Nanobody mutations at an acidic site on a UspA domain protein

This site on the UspA domain protein from Salisediminibacterium poses a problem of mixed chemistry. Carboxylates, which are costly to strip of water, lie beside a strand edge and hydrophobic side chains from neighboring helices, and a binder has to accommodate them all. The structures and binding effects described here are computed predictions, not experimental measurements.

Target sequence: MNIVPHYEDAILEVTVDGEFTDEEITRLEAHFKEMKAGHSQVKMLLVIDNIHVTLKGLIEDLKFDMKYWNDFDKIAVVSDKKSVEIVTRLSSVLPKLEMKHFTLSKVTDATSWLKE

Starting nanobody: QVQLVESGGGLVQAGGSLRLSCAASESTSSIRTLGWFRQAPGPEREFVATILTRSGLIYYRNSVKGRFTISRDNAKNTVYLQMNNMKPEDTAVYYCAASRSSTFSDAEGFEYWGQGTQVTVSS

A model of the two together, with the target as the first chain:
């Protein structure tokens, strides 16, 4: 997993290569808390760079707590897996959160969208 | 009921390799997390590696990442731990574990445990 905090833009860039460590999860939580302390809303660039990892599987296995979703105003999901249906469904039930799917070749477009 | 049986433990020299296997008695379709823990003489079971079955995410203890690899064969209902570049501090009883819940490293989140296999790394 690769974690790049962009504090000036309030963008948390996370690349999921399919492997994590306990130290990496601890660092992710620390970056999120620091970014949230300086901003009312945080954005995420989530890059899923593994052919076997899906956004649907991540949501099902990790059971994201709905309270954390309120801390985000935009999430860009970058994946070559078909994530559009899940992105559309989540956007309909979390009205404060905008989500958009991009292919891996469109990561620059995803970053530009997050900054709008 | 899922029953777990470990194999592949033994004695290895420092810098050597071992491959642990864990066979499940039944299909693991209801299992959300599979993994390995270890216990050296003394306190608690220590997290080593887990795999989340729906996402395919793999979690490692930081001290083993790059040396150990967890993998899974759904057709054989088997989980493996390939341990390379082993160190004396890797000496422990290794346990296979399974959970019906998504969990990462908390031993209390795992319902099913194997009997354990001894791994000894000589210096």
């Amino acid at each position: 997993m690769n974690i790049v905090p962009h504090y000036e833009d309030a963008i948390l860039e996370v690349t999921v290569d399919g492997e994590f460590t306990d130290e990496e999860i601890t660092r992710l939580e620390a970056h999120f808390k620091e970014m949230k302390a300086g901003h009312s809303q945080v954005k995420m660039l989530l890059v899923i760079d593994n052919i076997h990892v899906t956004l649907k599987g991540l949501i099902e296995d990790l059971k994201f707590d709905m309270k954390y979703w309120n801390d985000f105003d935009k999430i860009a999901v970058v994946s070559d897996k078909k994530s559009v249906e899940i992105v559309t469904r989540l956007s309909s039930v979390l009205p404060k959160l905008e989500m958009k799917h991009f292919t891996l070749s469109k990561v620059t477009d995803a970053t530009s969208w997050l900054k709008e | 009921q899922v029953q777990l049986v470990e194999s592949g433990g033994g004695l290895v020299q420092a810098g050597g390799s071992l491959r642990l296997s864990c066979a499940a008695s039944e299909s693991t379709s209801s299992i959300r997390t599979l993994g390995w823990f270890r216990q050296a003489p003394g306190p608690e079971r220590e997290f080593v590696a887990t795999i989340l079955t729906r996402s395919g995410l793999i979690y490692y203890r930081n001290s083993v990442k790059g040396r150990f690899t967890i993998s899974r064969d759904n057709a054989k209902n088997t989980v493996y731990l390939q341990m390379n570049n082993m160190k004396p501090e890797d000496t422990a009883v290794y346990y296979c574990a399974a959970s019906r819940s998504s969990t990462f490293s908390d031993a209390e989140g795992f319902e099913y445990w194997g009997q354990g296999t001894q791994v000894t790394v000589s210096s």

Numbering is sequential along each chain, without antibody conventions. At the start, the nanobody's CDR2 and adjoining framework run along target G18 to D22, the CDR2 tip meets target D61, and CDR3 reaches target L62. Each round mutates the working design, the best nanobody so far, and is compared with it.

1. G56E, in CDR2, is predicted to be neutral. The glycine only grazes target G18 and D61, while the glutamate rests against target H52 to no apparent advantage. The starting sequence remains the working design.

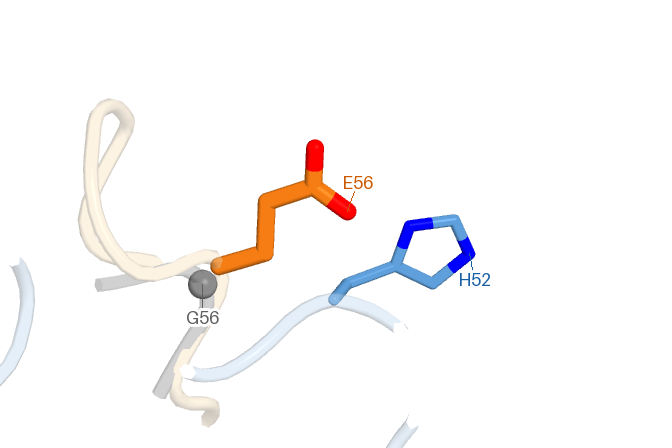
G56E near target H52, with the old side chain gray, the new one orange and target residues blue. Each close-up shows one of several predicted models, with close polar atoms joined by dashes; the text goes by what most predictions agree on, which may be fewer bonds.

2. I58K, also in CDR2, is predicted to strengthen binding and is carried forward. Both residues make main-chain hydrogen bonds with target G18 and F20 and lie against E19, while framework K65 loses its salt bridge to target E24. These contacts do not explain the gain, though a positive charge may suit the acidic surroundings.

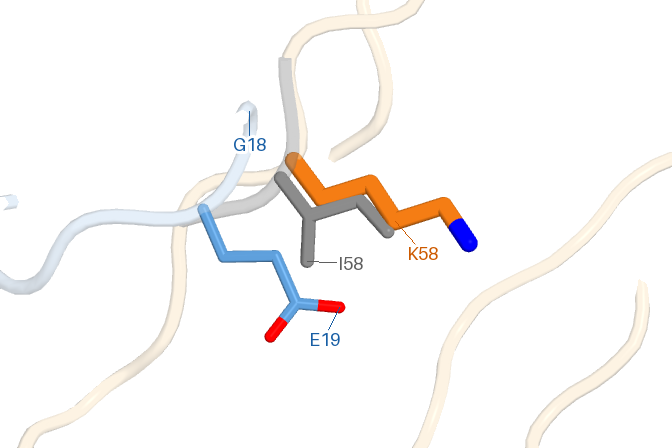
I58K beside target G18 and E19.

3. Y59K is predicted to weaken binding sharply and is dropped. This CDR2 tyrosine covers target F20, T21 and D22. Lysine gives up T21 and forms a salt bridge with D22, and K65 regains its own, but framework Y60 and N62 lose their backbone hydrogen bonds to target D22. The ion pairs seem poor compensation for that pairing.

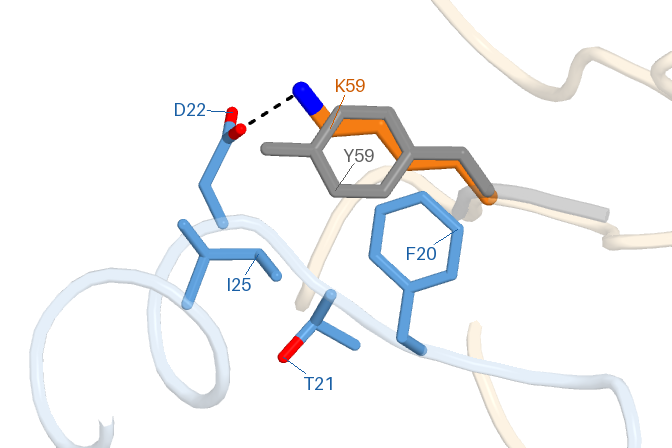
Y59K with target F20, T21, D22 and I25.

4. S101T, in CDR3, makes no appreciable difference to predicted binding and is not kept. Neither residue touches the target consistently, so the added methyl presumably has nothing to engage.

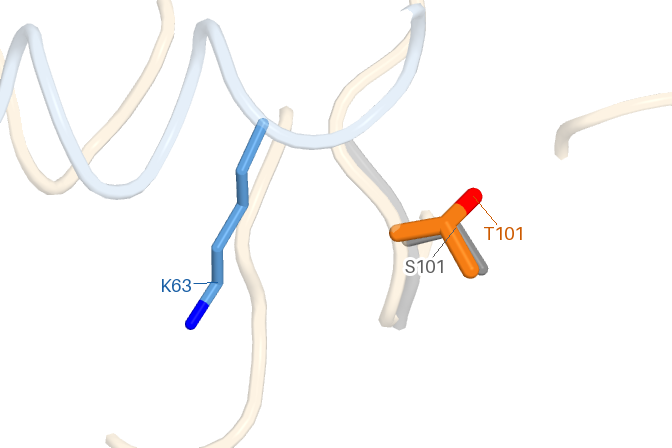
S101T with target K63.

5. R32H/S55G/Y59V is predicted to be strongly beneficial and becomes the working design. Glycine 55 gives up serine's side-chain hydrogen bond to target D61 but keeps the backbone one, and binder G56 and L57 now add theirs. The CDR2 turn appears to cradle the carboxylate with its main chain. Valine 59 touches target F20 and I25, while position 32 in CDR1 has no steady contact before or after. The mutations cannot be credited separately.

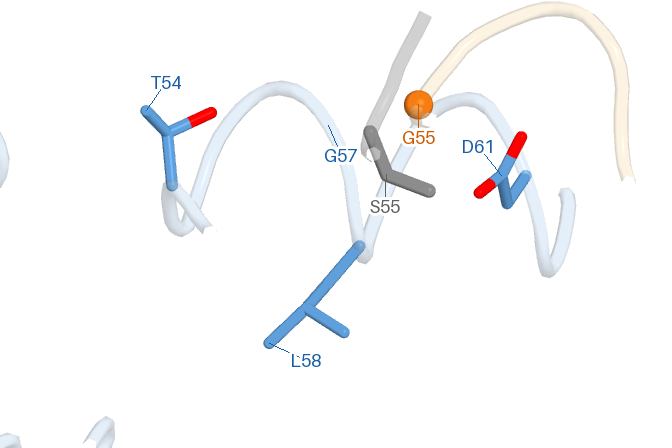
S55G with target T54, G57, L58 and D61.

6. L52P/L57I/F104Y is predicted to be highly deleterious and is discarded. Proline 52 still touches target D61, but isoleucine 57 trades target G18, D61 and L62 side contacts for E19 and V53, and CDR3 tyrosine 104 exchanges target L62 for K63. Binder R54 and G55 lose their backbone hydrogen bonds to D61, suggesting a distorted turn.

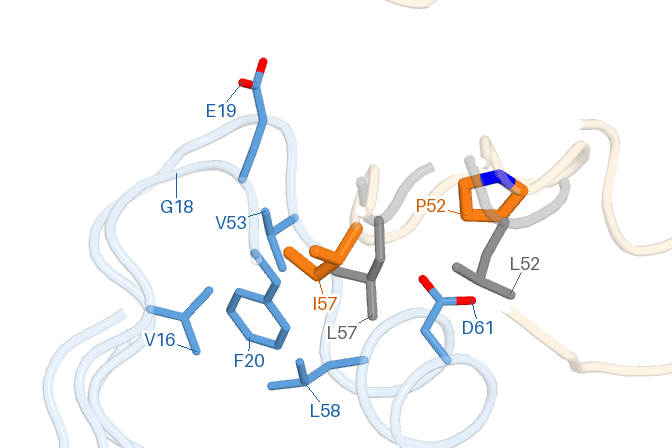
L57I and L52P with target V16, G18, E19, F20, V53, L58 and D61.

7. L52G/T53K/F104Y greatly weakens predicted binding and is set aside. Glycine 52 loses most of leucine's contact with target D61, lysine 53 stays as peripheral as threonine, and tyrosine 104 keeps target L62 but loses I25. Binder R54 gains a salt bridge to target E60, yet G55 loses its bond to D61, perhaps because the turn has less support.

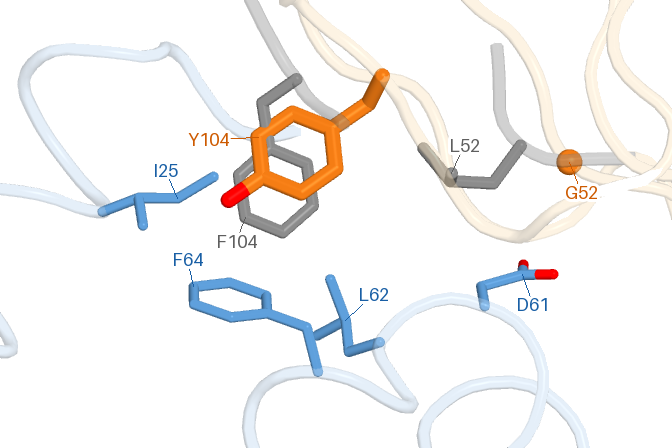
F104Y and L52G with target I25, D61, L62 and F64.

8. L57F/V59S/S102R is predicted to be severely deleterious and is rejected. The variant cannot be placed reliably, so only the old contacts are informative. Binder L57 sits among target G18, F20, L58, D61 and L62, where a ring may fit poorly. The mutations also replace the valine against target F20 and I25 and the CDR3 serine bonded to the D61 backbone.

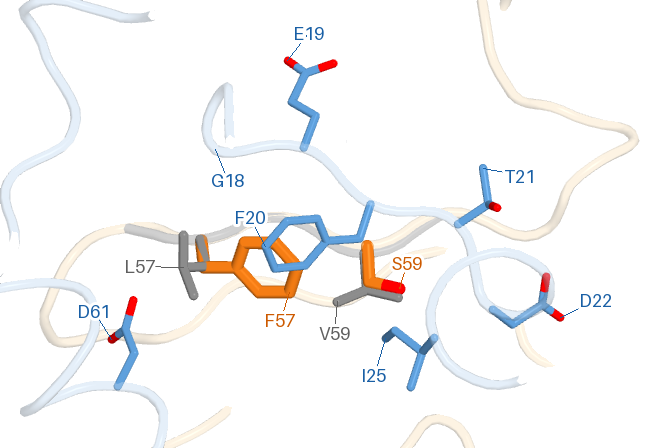
L57F and V59S, superimposed on the earlier design's pose, with target G18, E19, F20, T21, D22, I25 and D61.

9. T53V/L57I/S102T brings a large predicted loss, leaving the working design unchanged. Position 53 remains marginal, and threonine 102 keeps the hydrogen bond to target D61 while reaching D65. Isoleucine 57 again misses target G18 and L62, which hints that leucine's shape matters as well as its hydrophobicity.

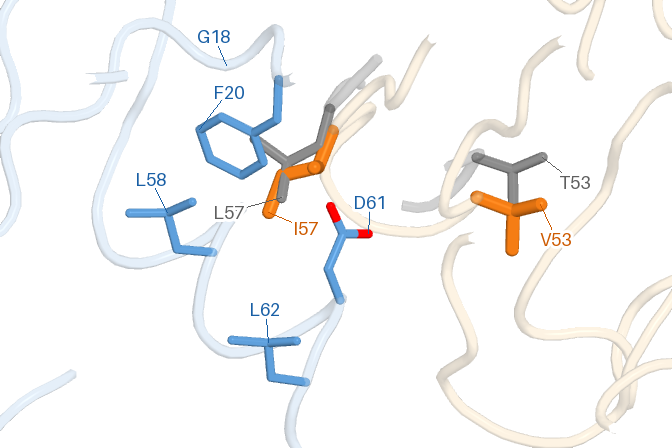
L57I and T53V with target G18, F20, L58, D61 and L62.

10. L52V/S102W/S105N is predicted to weaken binding markedly and is not retained. Valine 52 still meets target D61, tryptophan 102 keeps the hydrogen bond and adds target K63, and position 105 still only brushes target D22. The cost may lie elsewhere, as binder R54 loses its hold on target E60 and D61, and F104 leaves target I25.

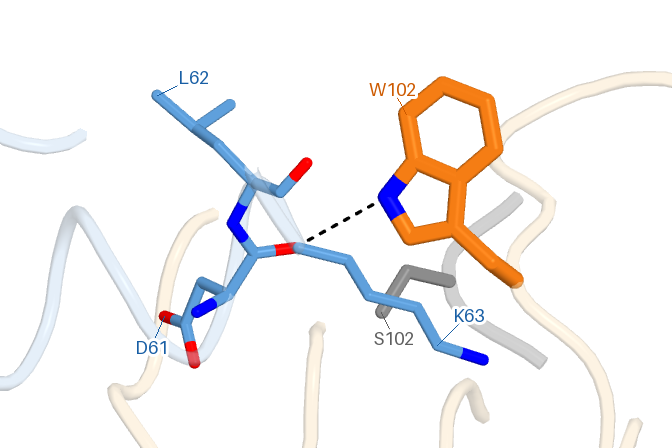
S102W with target D61, L62 and K63.

11. G56I/L57G/V59T is predicted to be very damaging and is abandoned. No dependable complex emerges. Plausibly, deleting the binder's L57 side chain uncovers the hydrophobic patch around target F20, while isoleucine 56 strains the turn that binds target D61. Threonine 59 also brings a hydroxyl to a formerly nonpolar contact.

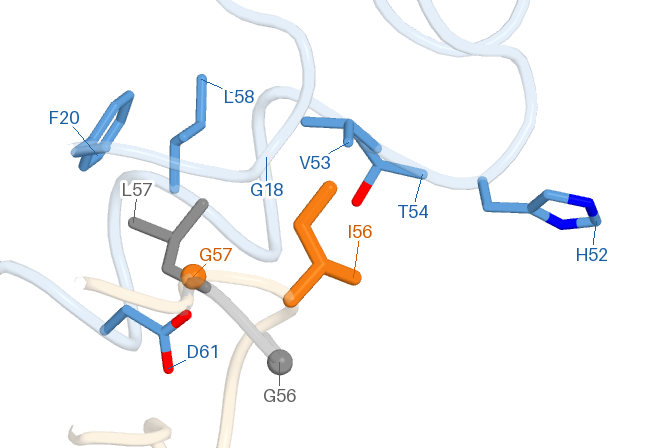
L57G and G56I, overlaid on the earlier design's pose, with target G18, F20, H52, V53, T54, L58 and D61.

12. G55S/K58I/F104R is predicted to be strongly deleterious and is dropped. Serine 55 recovers its side-chain bond to target D61, but the backbone bonds from binder G56 and L57 disappear, reversing the change in round 5. Isoleucine 58 preserves the strand pairing, and arginine 104 trades target L62 for a salt bridge with D65. That bridge and another from binder R54 to D61 do not rescue the variant.

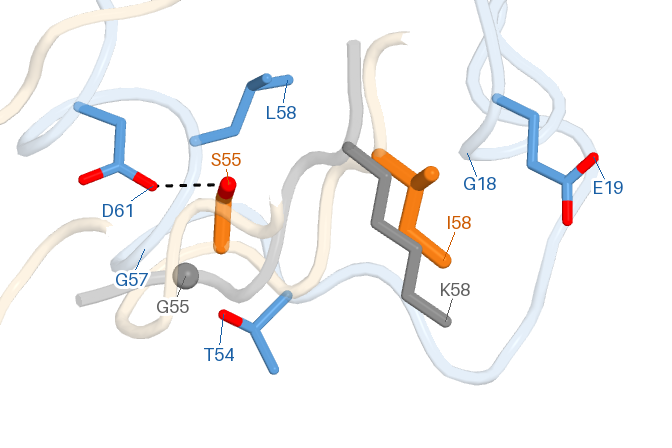
G55S and K58I with target G18, E19, T54, G57, L58 and D61.

13. K58R/V59L/S105A lowers predicted binding substantially and is discarded. Arginine 58 keeps the strand pairing and forms a salt bridge with target E19, leucine 59 exchanges target I25 for T21, and alanine 105 loses a faint contact with target D22. The nanobody also shifts on the target, and the contacts do not single out a cause.

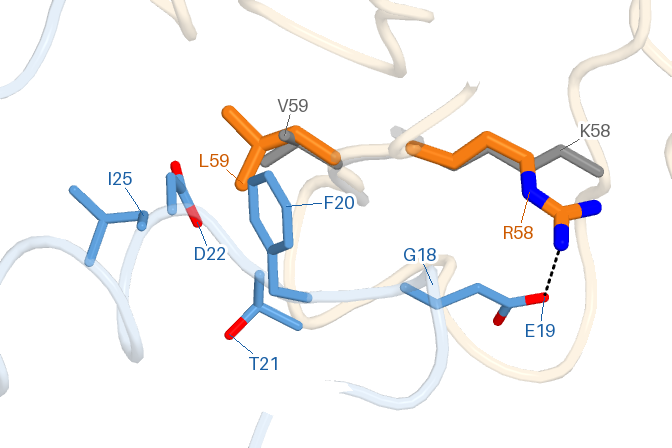
V59L and K58R with target G18, E19, F20, T21, D22 and I25.

14. L52Y/K58V/V59G is predicted to be beneficial and becomes the working design. Where leucine 52 touched only target D61, tyrosine also reaches F20 and L62, possibly using room freed as glycine 59 largely withdraws from F20. Valine 58 maintains the strand pairing without a charge. Binder H32 now hydrogen bonds to the backbone of target E60 and D61, while F104 leaves L62. The gain belongs to the combination.

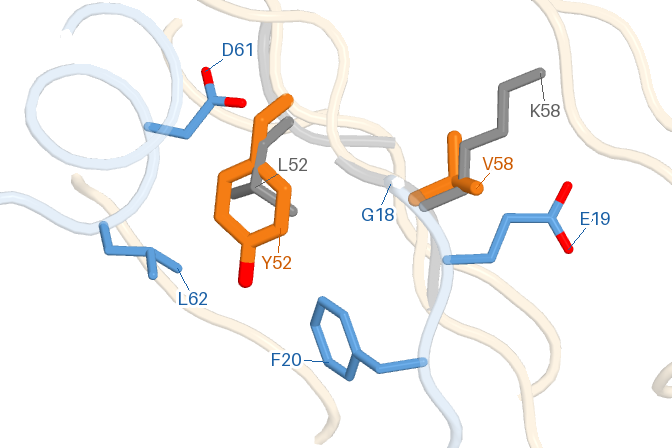
K58V and L52Y with target G18, E19, F20, D61 and L62.

15. L57W is predicted to weaken binding drastically and is rejected. The model finds no convincing placement. This mutation isolates position 57, and the likely explanation is that an indole cannot fit the space leucine fills among target F20, L58 and L62.

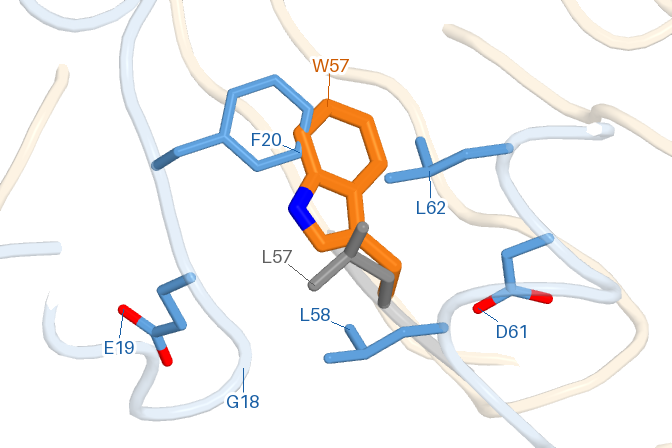
L57W, laid over the earlier design's pose, with target G18, E19, F20, L58, D61 and L62.

16. G55T is predicted to be highly deleterious and is not kept. Its binding geometry is uncertain. Glycine here bonds to target D61 through its backbone, and a branched side chain probably crowds the target helix or resists the turn's conformation, consistent with the altered bonding seen with serine.

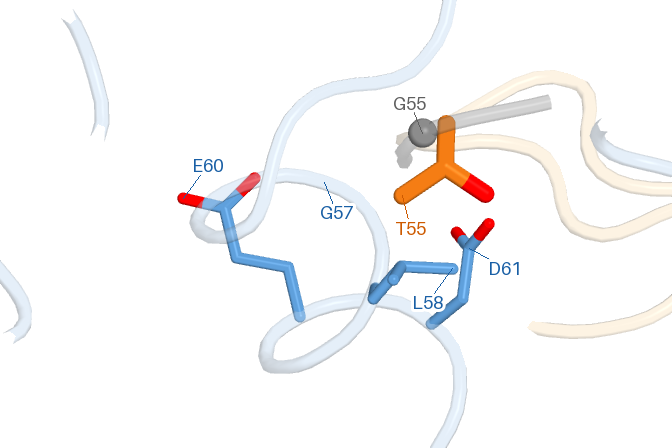
G55T, superimposed on the earlier design's pose, with target G57, L58, E60 and D61.

17. V58T/F104Y/G109S causes a steep predicted loss and is set aside. No reliable complex is obtained. Valine 58 lay against target E19, F104 against target F20, D22 and I25, and G109 in CDR3 had no steady contact. Adding hydroxyls at the first two positions may be costly, but neither is tested alone.

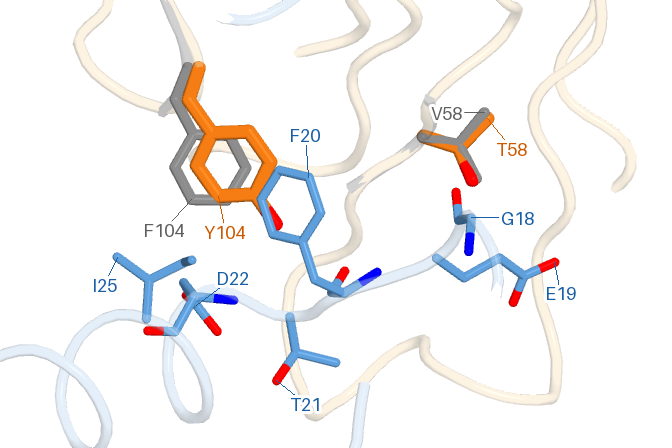
F104Y and V58T, overlaid on the earlier design's pose, with target G18, E19, F20, T21, D22 and I25.

18. Y52W/T53A/L57E is predicted to weaken binding severely and is dropped. Its placement is again unresolved. Glutamate 57 would put a negative charge in a hydrophobic patch beside target D61, a plausible liability, although tryptophan 52 could also disturb tyrosine's fit against target F20 and L62. Threonine 53 had little contact to lose.

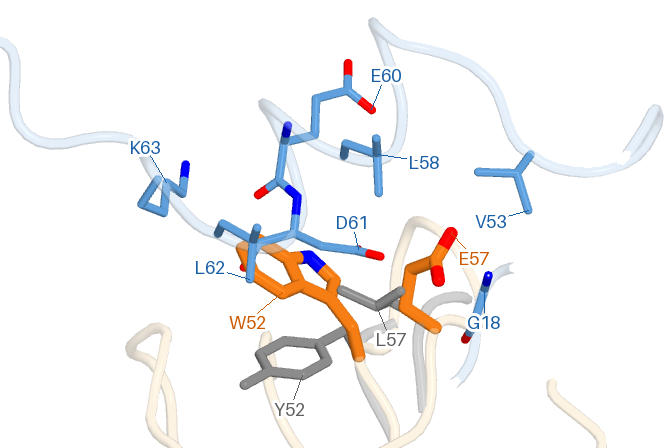
L57E and Y52W, laid over the earlier design's pose, with target G18, V53, L58, E60, D61, L62 and K63.

The best design overall comes from round 14 and carries R32H/L52Y/S55G/I58V/Y59G relative to the start. It is predicted to bind far better than the starting nanobody, with a confidently modelled interface.

Final nanobody: QVQLVESGGGLVQAGGSLRLSCAASESTSSIHTLGWFRQAPGPEREFVATIYTRGGLVGYRNSVKGRFTISRDNAKNTVYLQMNNMKPEDTAVYYCAASRSSTFSDAEGFEYWGQGTQVTVSS

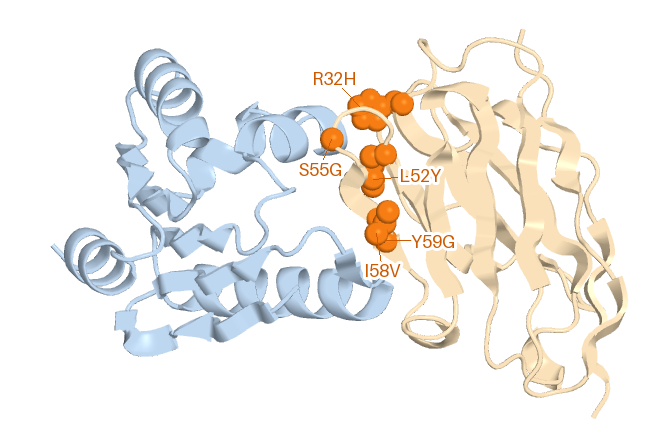
The final complex, with the target pale blue, the binder pale orange and side chains that differ from the start shown as orange spheres.

The predictions favor a binder that meets this acidic site largely with its main chain. Binder positions 58 and 60 pair with the backbone of target G18, F20 and D22, supported by framework N62 and K65 at target E23 and E24. Position 58 accepts isoleucine, lysine or valine. The turn from binder R54 to L57 holds target D61 through backbone bonds, best with glycine at 55, while binder H32 and S102 bond to the target backbone alongside.

For the hydrophobic patch, the predictions favor leucine at 57, where every variant with a replacement fares much worse, and phenylalanine at 104, though it is never mutated alone. Tyrosine at 52 works together with glycine at 59. They argue against a bulky ring at 57, a branched residue at 55, lysine at 59, and salt bridges gained at the expense of backbone hydrogen bonds.